Reshaping an antibody Fv against a DUF6894 domain protein

A proline, set between two acidic residues in a loop, is the landmark of this site on a DUF6894 domain-containing protein from Pseudomonadota. A strand leads into that loop, and nearby lies a patch of leucine, isoleucine and phenylalanine side chains. All structures and binding changes here are computed predictions, and none has been confirmed by measurement.

Target sequence: MPMLYFFNIIEGSVEIPDPEGTDLPSWEAAQEEAAAVVRELSREFPGRFGSRSVLEVVTGCGRRVMALPIRGHWYSLT

Starting Fv: VH: EVQLQESGPSLVKPSQTLSLTCSVTGDSDVLVMRNWIRKFPGNKLEYMGYIQYLGRTYYNPSLKSRISITRDTSKNQYYLQLNSVTTEDTATYYCARTGDANVLVYWGQGTTLTVSS VL: DVLMTQTPLSLPVSLGDQASISCRSSQSVFYGERPNRREWYLQKPGQSPKLLIYKISNRFSGVPDRFSGSGSGTDFTLKISRVEAEDLGVYYCFQHSHTPFTFGAGTKLELK

Predicted complex (target, then binder):
């Protein structure tokens, strides 16, 4: 069933929300999108994210359905 | 200290394209939402749209066919383009950026644009 | 779209008065979003809007304690316990829980 999924960046108490969301056909599609977003964030912003940084996925009804750690290219160098 | 400054023309003719630049100094965290807002004569505010991480954009549906927001992260600038303007687009245009609570904290001083023949 | 209705649109006061400005959203802003993404801004002549209250009731840094915000459901209120001359200007409520993000029409706080 299609629904809106919101991909928020959470770093401790700091939130960078995704106010518009993305209309996706299923939970599995949302999981694939979340993984792709994490890879793109890590690639574009190497070293920007620490171990506390997550991509939180929330549905249109407010349900938190997944959270993926965000890992930068450079975290292994520190 | 984060500072924002709008620049661009003060006068544009009907049917032309409005183009404005927001230059950001101080903090350059490109993950935060960068916004355009305008104030019409009569003091009504309208939220126009944003650009966010990975270049993700949102446009107010009232402007969707006419608006484009882009960025140049190497210059710490972002841009507003509004096509096919009419006199109804006469307004003061603000760029604004969120702070830690994702709230519009940092505003430019505004630039007044008149659309007139 | 979430319509934000401010009342009153004009609020004449004497210095030292208590002032109250109301904002009502046309629909609940808690569904599918984190709650409390509602703010108050003040715009003085010749200046940009300045944040006063965020997340309904939190005063922004440097905002005097005579300003307070409260709200429940669709209603959101700004109160000024004792109006000073520097408080005059146009007050806007704002919601950013649901796109499109919307401002109220503004309330002009002015001397009688």
């Amino acid at each position: 069933m299609p629904m809106l999924y919101f991909f928020n960046i959470i770093e401790g108490s700091v939130e960078i929300p995704d106010p518009e969301g993305t209309d996706l056909p299923s939970w599995e599609a949302a999981q694939e999108e979340a993984a792709a977003v994490v890879r793109e964030l890590s690639r574009e912003f190497p070293g920007r994210f620490g171990s506390r940084s997550v991509l939180e996925v929330v549905t249109g009804c407010g349900r938190r359905v997944m959270a993926l750690p965000i890992r930068g290219h450079w975290y292994s160098l520190t | 200290e984060v500072q924002l400054q709008e620049s661009g023309p003060s006068l544009v003719k009907p049917s032309q394209t409005l183009s404005l630049t927001c230059s950001v100094t101080g903090d350059s965290d490109v993950l935060v939402m960068r916004n355009w807002i305008r104030k019409f004569p009569g003091n009504k505010l309208e939220y126009m749209g944003y650009i966010q991480y990975l270049g993700r954009t949102y446009y107010n549906p009232s402007l969707k066919s006419r608006i484009s927001i882009t960025r140049d992260t190497s210059k710490n600038q972002y841009y507003l383009q509004l096509n096919s303007v009419t006199t109804e687009d006469t307004a003061t245009y603000y760029c604004a950026r969120t702070g830690d609570a994702n709230v519009l904290v940092y505003w430019g001083q505004g630039t007044t644009l008149t659309v007139s023949s | 779209d979430v319509l934000m209705t401010q009342t009153p649109l004009s609020l004449p006061v004497s210095l030292g008065d208590q002032a109250s400005i109301s904002c009502r959203s046309s629909q609940s802003v808690f569904y599918g979003e984190r709650p409390n993404r509602r703010e108050w801004y003040l715009q003085k002549p010749g200046q940009s809007p300045k944040l006063l209250i965020y997340k309904i009731s939190n005063r922004f840094s440097g905002v005097p304690d005579r300003f307070s915000g409260s709200g429940s459901g669709t209603d959101f209120t700004l109160k000024i316990s004792r109006v000073e001359a520097e408080d005059l200007g146009v007050y806007y409520c704002f919601q950013h829980s649901h796109t499109p993000f919307t401002f109220g029409a503004g309330t002009k706080l002015e001397l009688k």

Numbering is sequential along each chain. At the start, heavy-chain L31 sits against target I16, F45, R48 and F49, while heavy-chain M33 and Y50 and light-chain T99 and F101 surround the proline, target P19. Each variant is made from the best design so far, the working design, and compared with it.

We begin with heavy-chain L to V at position 54 and Y to W at position 58, both in CDR-H2, plus light-chain F to V at position 101 in CDR-L3. When these are applied, contact with the target should weaken. The original side chains lie against target E40 and L41, E20, and P19, respectively. The variant cannot be placed on the target reliably, so its contacts are unknown. The shorter valines may leave gaps, but no single change can be blamed.

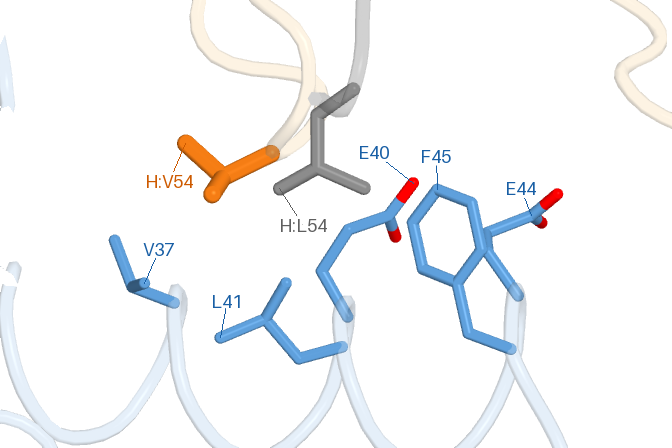
Heavy-chain L to V at position 54 near target E40, L41 and E44, with the old side chain gray, the new one orange and target residues blue. The close-ups each come from a single predicted structure, whose polar contacts are dashed; the text follows the consensus of the predictions, so the two can differ.

Next is heavy-chain L to D at position 31, in CDR-H1. Computed against the working design, the outcome is negative for binding. Again there is no trustworthy pose. Leucine fits a largely nonpolar patch, and a carboxylate there would probably give up water for little return, even with target R48 nearby.

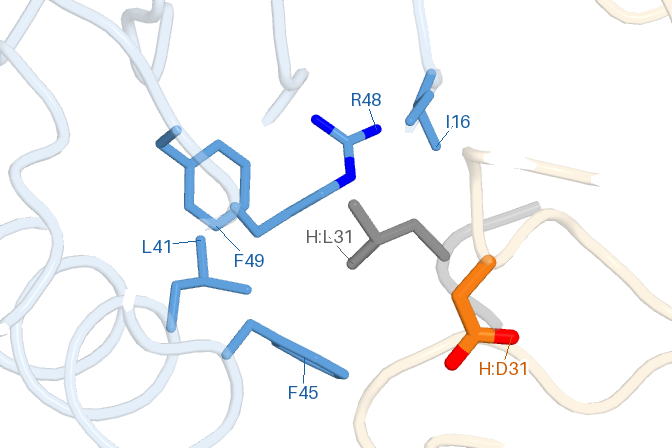
Heavy-chain L to D at position 31, laid onto the earlier design's pose, with target I16, F45, R48 and F49.

With heavy-chain A to G at position 101, in CDR-H3, predicted binding is greatly enhanced. Alanine has no stable contact, whereas glycine forms a backbone-to-backbone hydrogen bond with target E15. Its neighbors join in: heavy-chain D100 touches target V14 and bonds to the E15 backbone, and heavy-chain N102 bonds to the target P17 backbone. Losing the methyl group probably lets the loop settle against the strand. Heavy-chain Y53 leaves target I16 and heavy-chain R56 loses its salt bridge to target D18, apparently an affordable price. This becomes the working design.

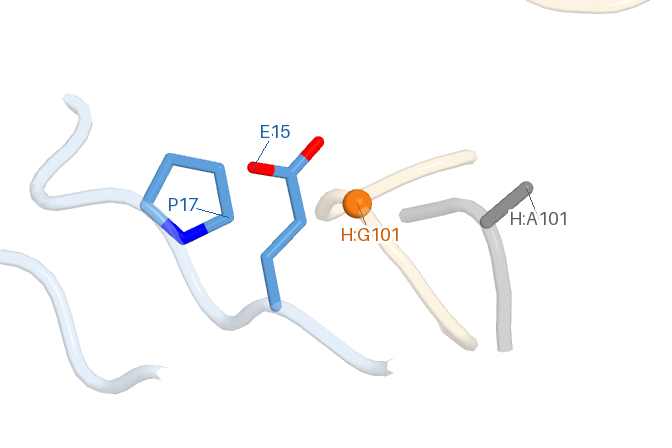
Heavy-chain A to G at position 101, with target E15 and P17.

The next variant combines heavy-chain D to L at position 100 with two CDR-L1 changes, light-chain Y to D at position 31 and G to R at position 32. With these in place, the target is predicted to be engaged worse than by the working design. None of the new residues holds a contact. Gone are the aspartate's hold on target V14 and E15, the tyrosine's contacts with target F6, N8, P17 and D18, and the backbone bonds of heavy-chain G101 and N102. Losing those bonds may explain the drop, though which change is responsible is unclear.

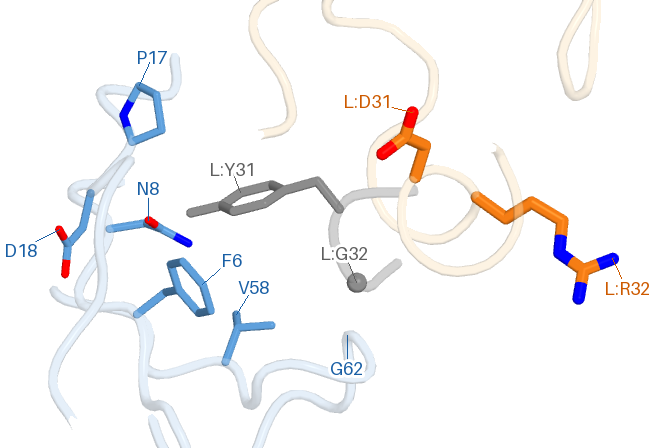
Light-chain Y to D at position 31 and G to R at position 32, with target F6, N8, P17 and G62.

Heavy-chain V to F at position 32, in CDR-H1, produces tighter predicted binding. Valine makes no lasting contact, but the longer phenylalanine reaches target V14 and I16. Covering these nonpolar strand residues plausibly outweighs the contact lost between heavy-chain L54 and target F45. The change is carried forward.

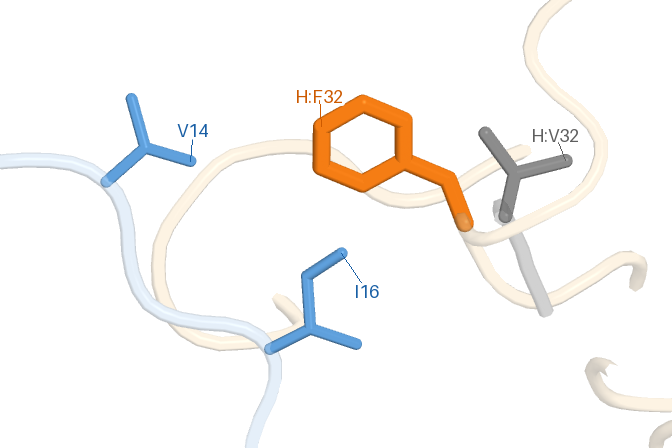
Heavy-chain V to F at position 32, with target V14 and I16.

Light-chain Y to F at position 31 seems, in the model, to leave complex formation unaffected. The tyrosine's modelled contacts have by now narrowed to target F6, which phenylalanine also touches, so the hydroxyl looks dispensable. Heavy-chain F32 slips off target V14 without evident cost. The working design stays.

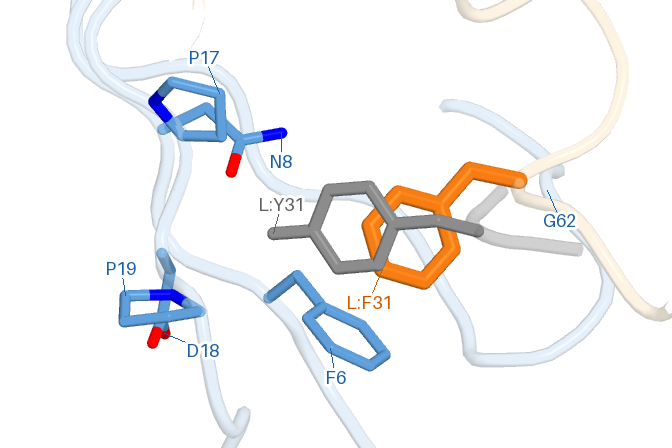
Light-chain Y to F at position 31, with target F6, N8 and P17.

When heavy-chain Y to E at position 50 (CDR-H2) is applied with light-chain Y to H at position 31 and G to Y at position 32, predicted binding persists about unchanged. Y50 covers target P19 and hydrogen-bonds to target E20, while glutamate only grazes P19. Histidine keeps the target F6 contact, and the new tyrosine rests on target C61 and G62. Gains and losses may cancel, or all may be minor. None of these changes is kept.

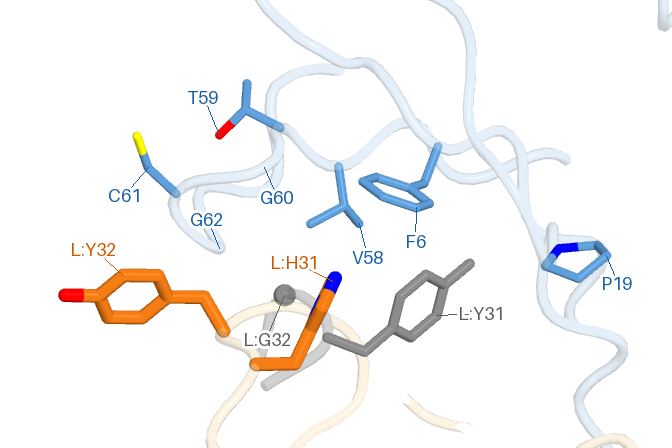
Light-chain Y to H at position 31 and G to Y at position 32, with target F6, C61 and G62.

Light-chain Y to R at position 31 computes as flat for binding and is set aside. Arginine merely brushes target F6, which suggests the ring contact contributes little.

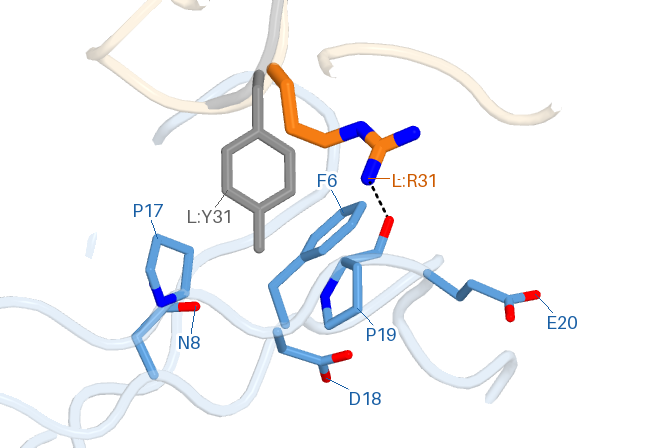
Light-chain Y to R at position 31, with target F6, N8 and D18.

With heavy-chain P replacing Y at position 50, predicted binding is preserved. Proline gives up both target P19 and E20, and heavy-chain Y53 leaves target F45. Heavy-chain Y58 now touches P19, perhaps compensating. The working design keeps Y50.

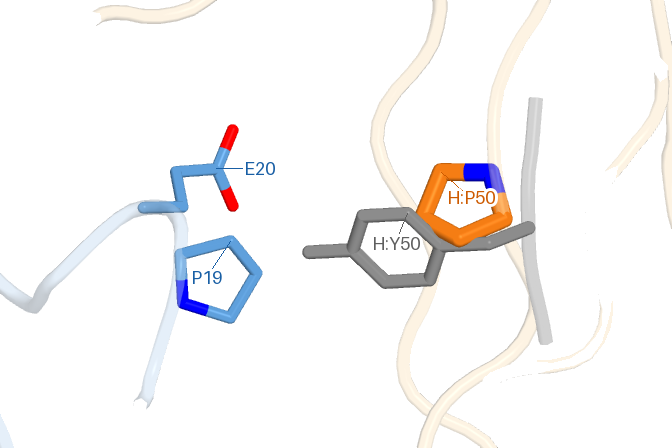
Heavy-chain Y to P at position 50, with target P19 and E20.

With light-chain R to E at position 34 in place, the target should be engaged about as well as by the working design. This CDR-L1 arginine starts out in salt bridges with target E15 and E56, but here only skims target N8. Glutamate sits near the like-charged E15 with no clear penalty, possibly because water screens the pair. It is not adopted.

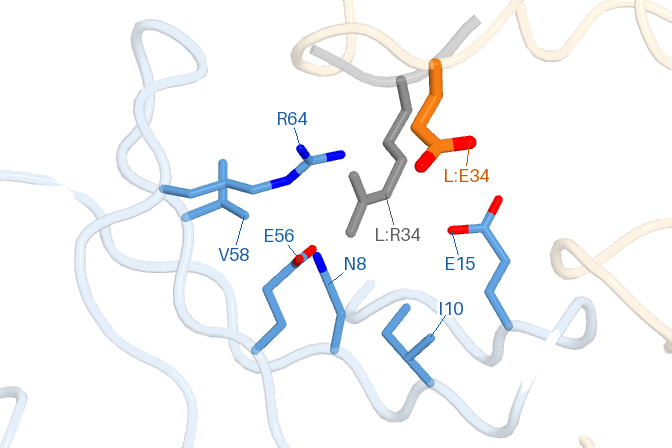
Light-chain R to E at position 34, with target N8, E15 and E56.

Light-chain S to F at position 97, in CDR-L3, produces equivalent predicted binding. Serine is only just in reach of target P19, and the ring finds no steady partner, so the added bulk seems to buy nothing. Serine stays.

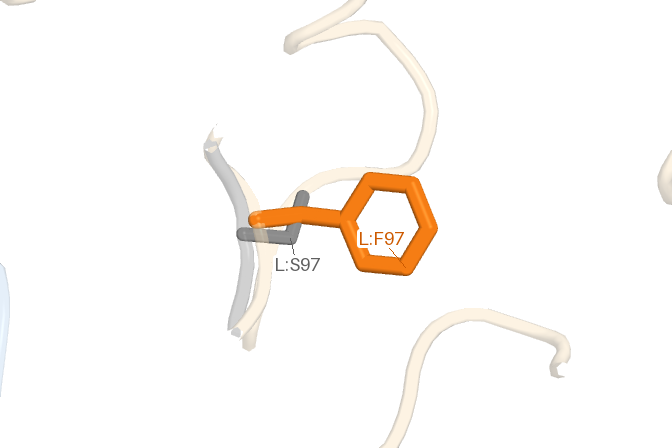
Light-chain S to F at position 97, with no target residue close enough to be drawn.

Light-chain R to K at position 34 also seems to leave modelled complex formation unaffected. Lysine loses the faint touch on target N8. With either charge tolerated, this position appears to matter little, and arginine remains.

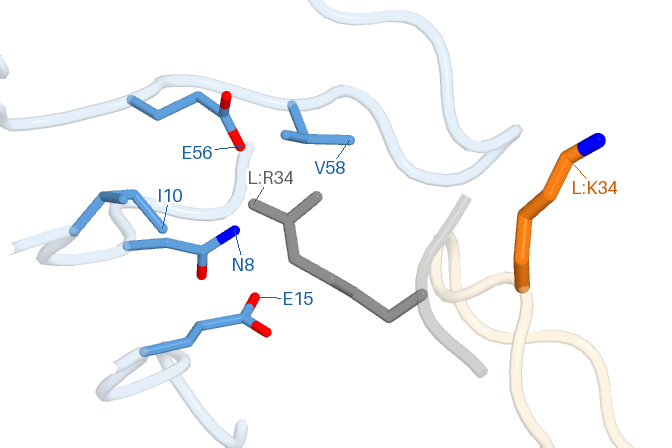
Light-chain R to K at position 34, with target N8, E15 and E56.

When heavy-chain D to Y at position 100 is applied, contact with the target should stay about as strong. Tyrosine trades the bond to the target E15 backbone for hydrogen bonds to target E11 and R48, and lies along target V14, E15 and I16. Meanwhile heavy-chain F32 loses target V14 and heavy-chain L54 loses target L41, which may offset the gains. New contacts alone do not make a better design, and this change is dropped.

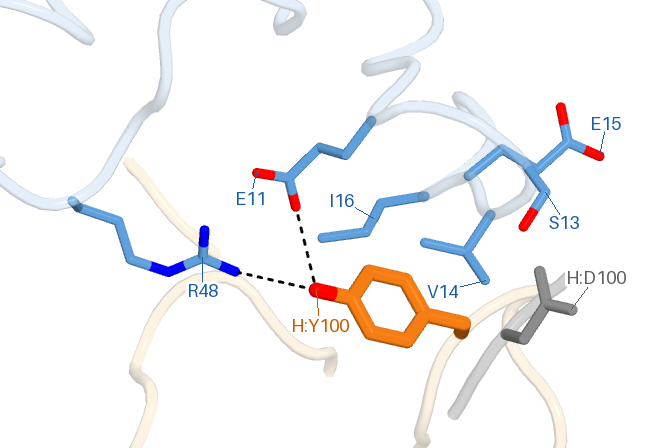
Heavy-chain D to Y at position 100, with target E11, V14, E15, I16 and R48.

For light-chain Y to P at position 31, the computed outcome is flat. Proline leaves target F6 and only grazes target C61, while heavy-chain R56 gains a salt bridge to target E33. The ring again looks optional, and the working design is unchanged.

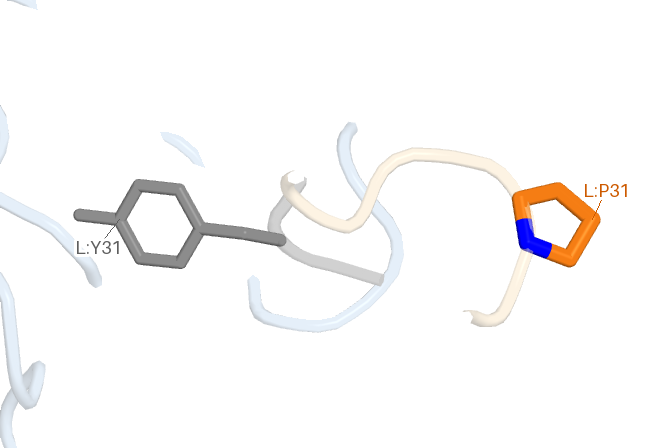
Light-chain Y to P at position 31, with the old binder laid onto the new pose and no target residue close enough to be drawn.

Another variant carries heavy-chain Y to S at position 58 and D to S at position 100, plus light-chain G to E at position 32. Predicted binding is enhanced. S58 hydrogen-bonds to target E20, where tyrosine only leaned on it, and heavy-chain Y50 now touches E20 too. S100 keeps the bond to the target E15 backbone, touches target V14, and removes a negative charge beside an acidic residue. Light-chain E32 forms a backbone-to-backbone bond with target G60, which glycine hardly reached. Any of these could help, so the credit is shared, and all three enter the working design.

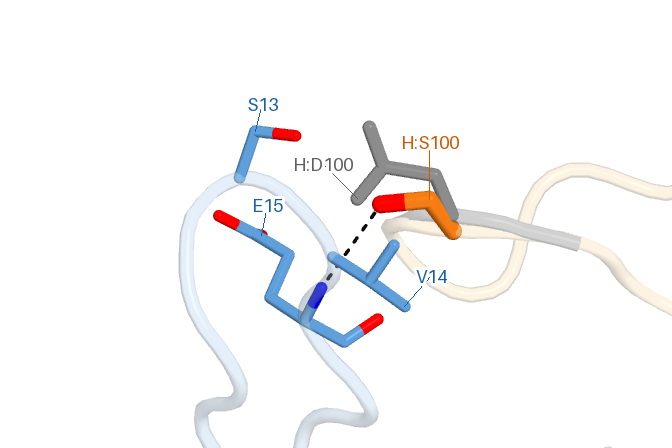
Heavy-chain D to S at position 100, with target S13, V14 and E15.

With light-chain T to L at position 99, in CDR-L3, the target is predicted to be engaged as well as before. Both side chains rest on target E20. Heavy-chain Y50 loses its packing there and heavy-chain S58 its hydrogen bond, so those contacts may not be essential. Threonine stays.

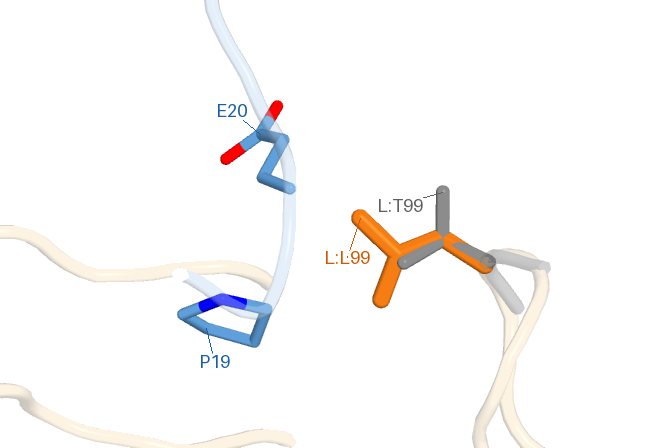
Light-chain T to L at position 99, with target P19 and E20.

Heavy-chain L to P at position 31 produces equivalent predicted binding. Proline keeps target I16, F45 and F49 and exchanges target R48 for I9. Heavy-chain D29 loses its salt bridge to R48 and heavy-chain V30 and L54 shed some packing, while heavy-chain L54 and R71 gain polar bonds to target E44. Set beside the aspartate result, this suggests that nonpolar character matters more here than exact shape. Leucine is retained.

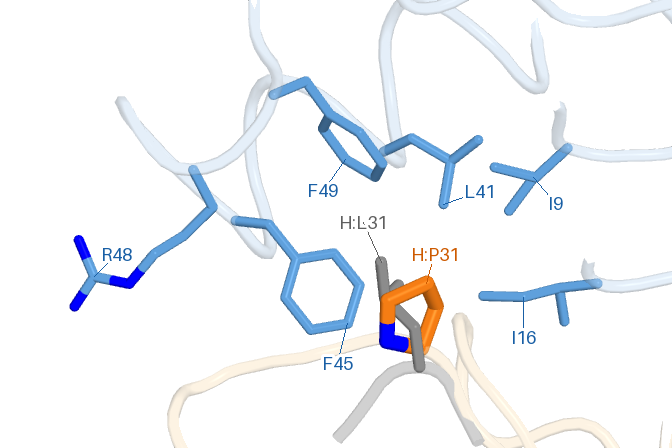
Heavy-chain L to P at position 31, with target I9, I16, F45 and F49.

The best design overall carries heavy-chain V to F at position 32, Y to S at 58, D to S at 100 and A to G at 101, plus light-chain G to E at 32. It is predicted to bind far better than the start, with a confidently modelled interface.

Final Fv: VH: EVQLQESGPSLVKPSQTLSLTCSVTGDSDVLFMRNWIRKFPGNKLEYMGYIQYLGRTSYNPSLKSRISITRDTSKNQYYLQLNSVTTEDTATYYCARTGSGNVLVYWGQGTTLTVSS VL: DVLMTQTPLSLPVSLGDQASISCRSSQSVFYEERPNRREWYLQKPGQSPKLLIYKISNRFSGVPDRFSGSGSGTDFTLKISRVEAEDLGVYYCFQHSHTPFTFGAGTKLELK

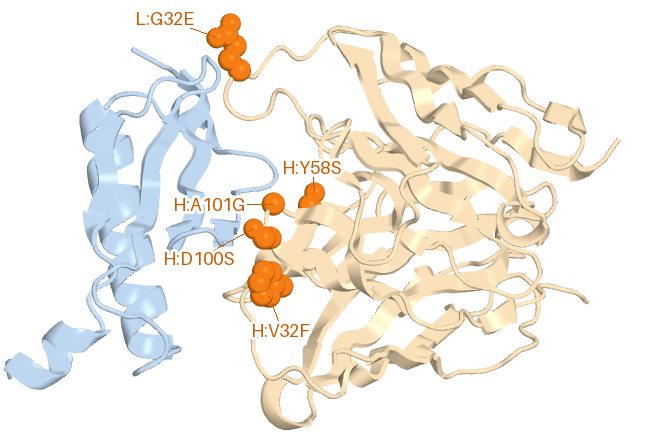
The final complex, with the target pale blue, the binder pale orange and side chains that differ from the start as orange spheres.

The predictions favor, above all, a CDR-H3 that hydrogen-bonds to the target backbone at E15 and P17, with glycine at heavy-chain 101. They also favor a nonpolar residue at heavy-chain 31 against target I16, F45 and F49, and phenylalanine at heavy-chain 32 over target V14 and I16. Serines at heavy-chain 58 and 100 and glutamate at light-chain 32 are supported only as a set. Heavy-chain 50 and light-chain 31, 34, 97 and 99 look tolerant, with no gain from the single changes tried.

What the models disfavor is aspartate in the nonpolar patch at heavy-chain 31, and combinations that pull CDR-H3 off the strand. Shrinking heavy-chain L54 and light-chain F101 also calls for caution, though that was tried only together with tryptophan at heavy-chain 58.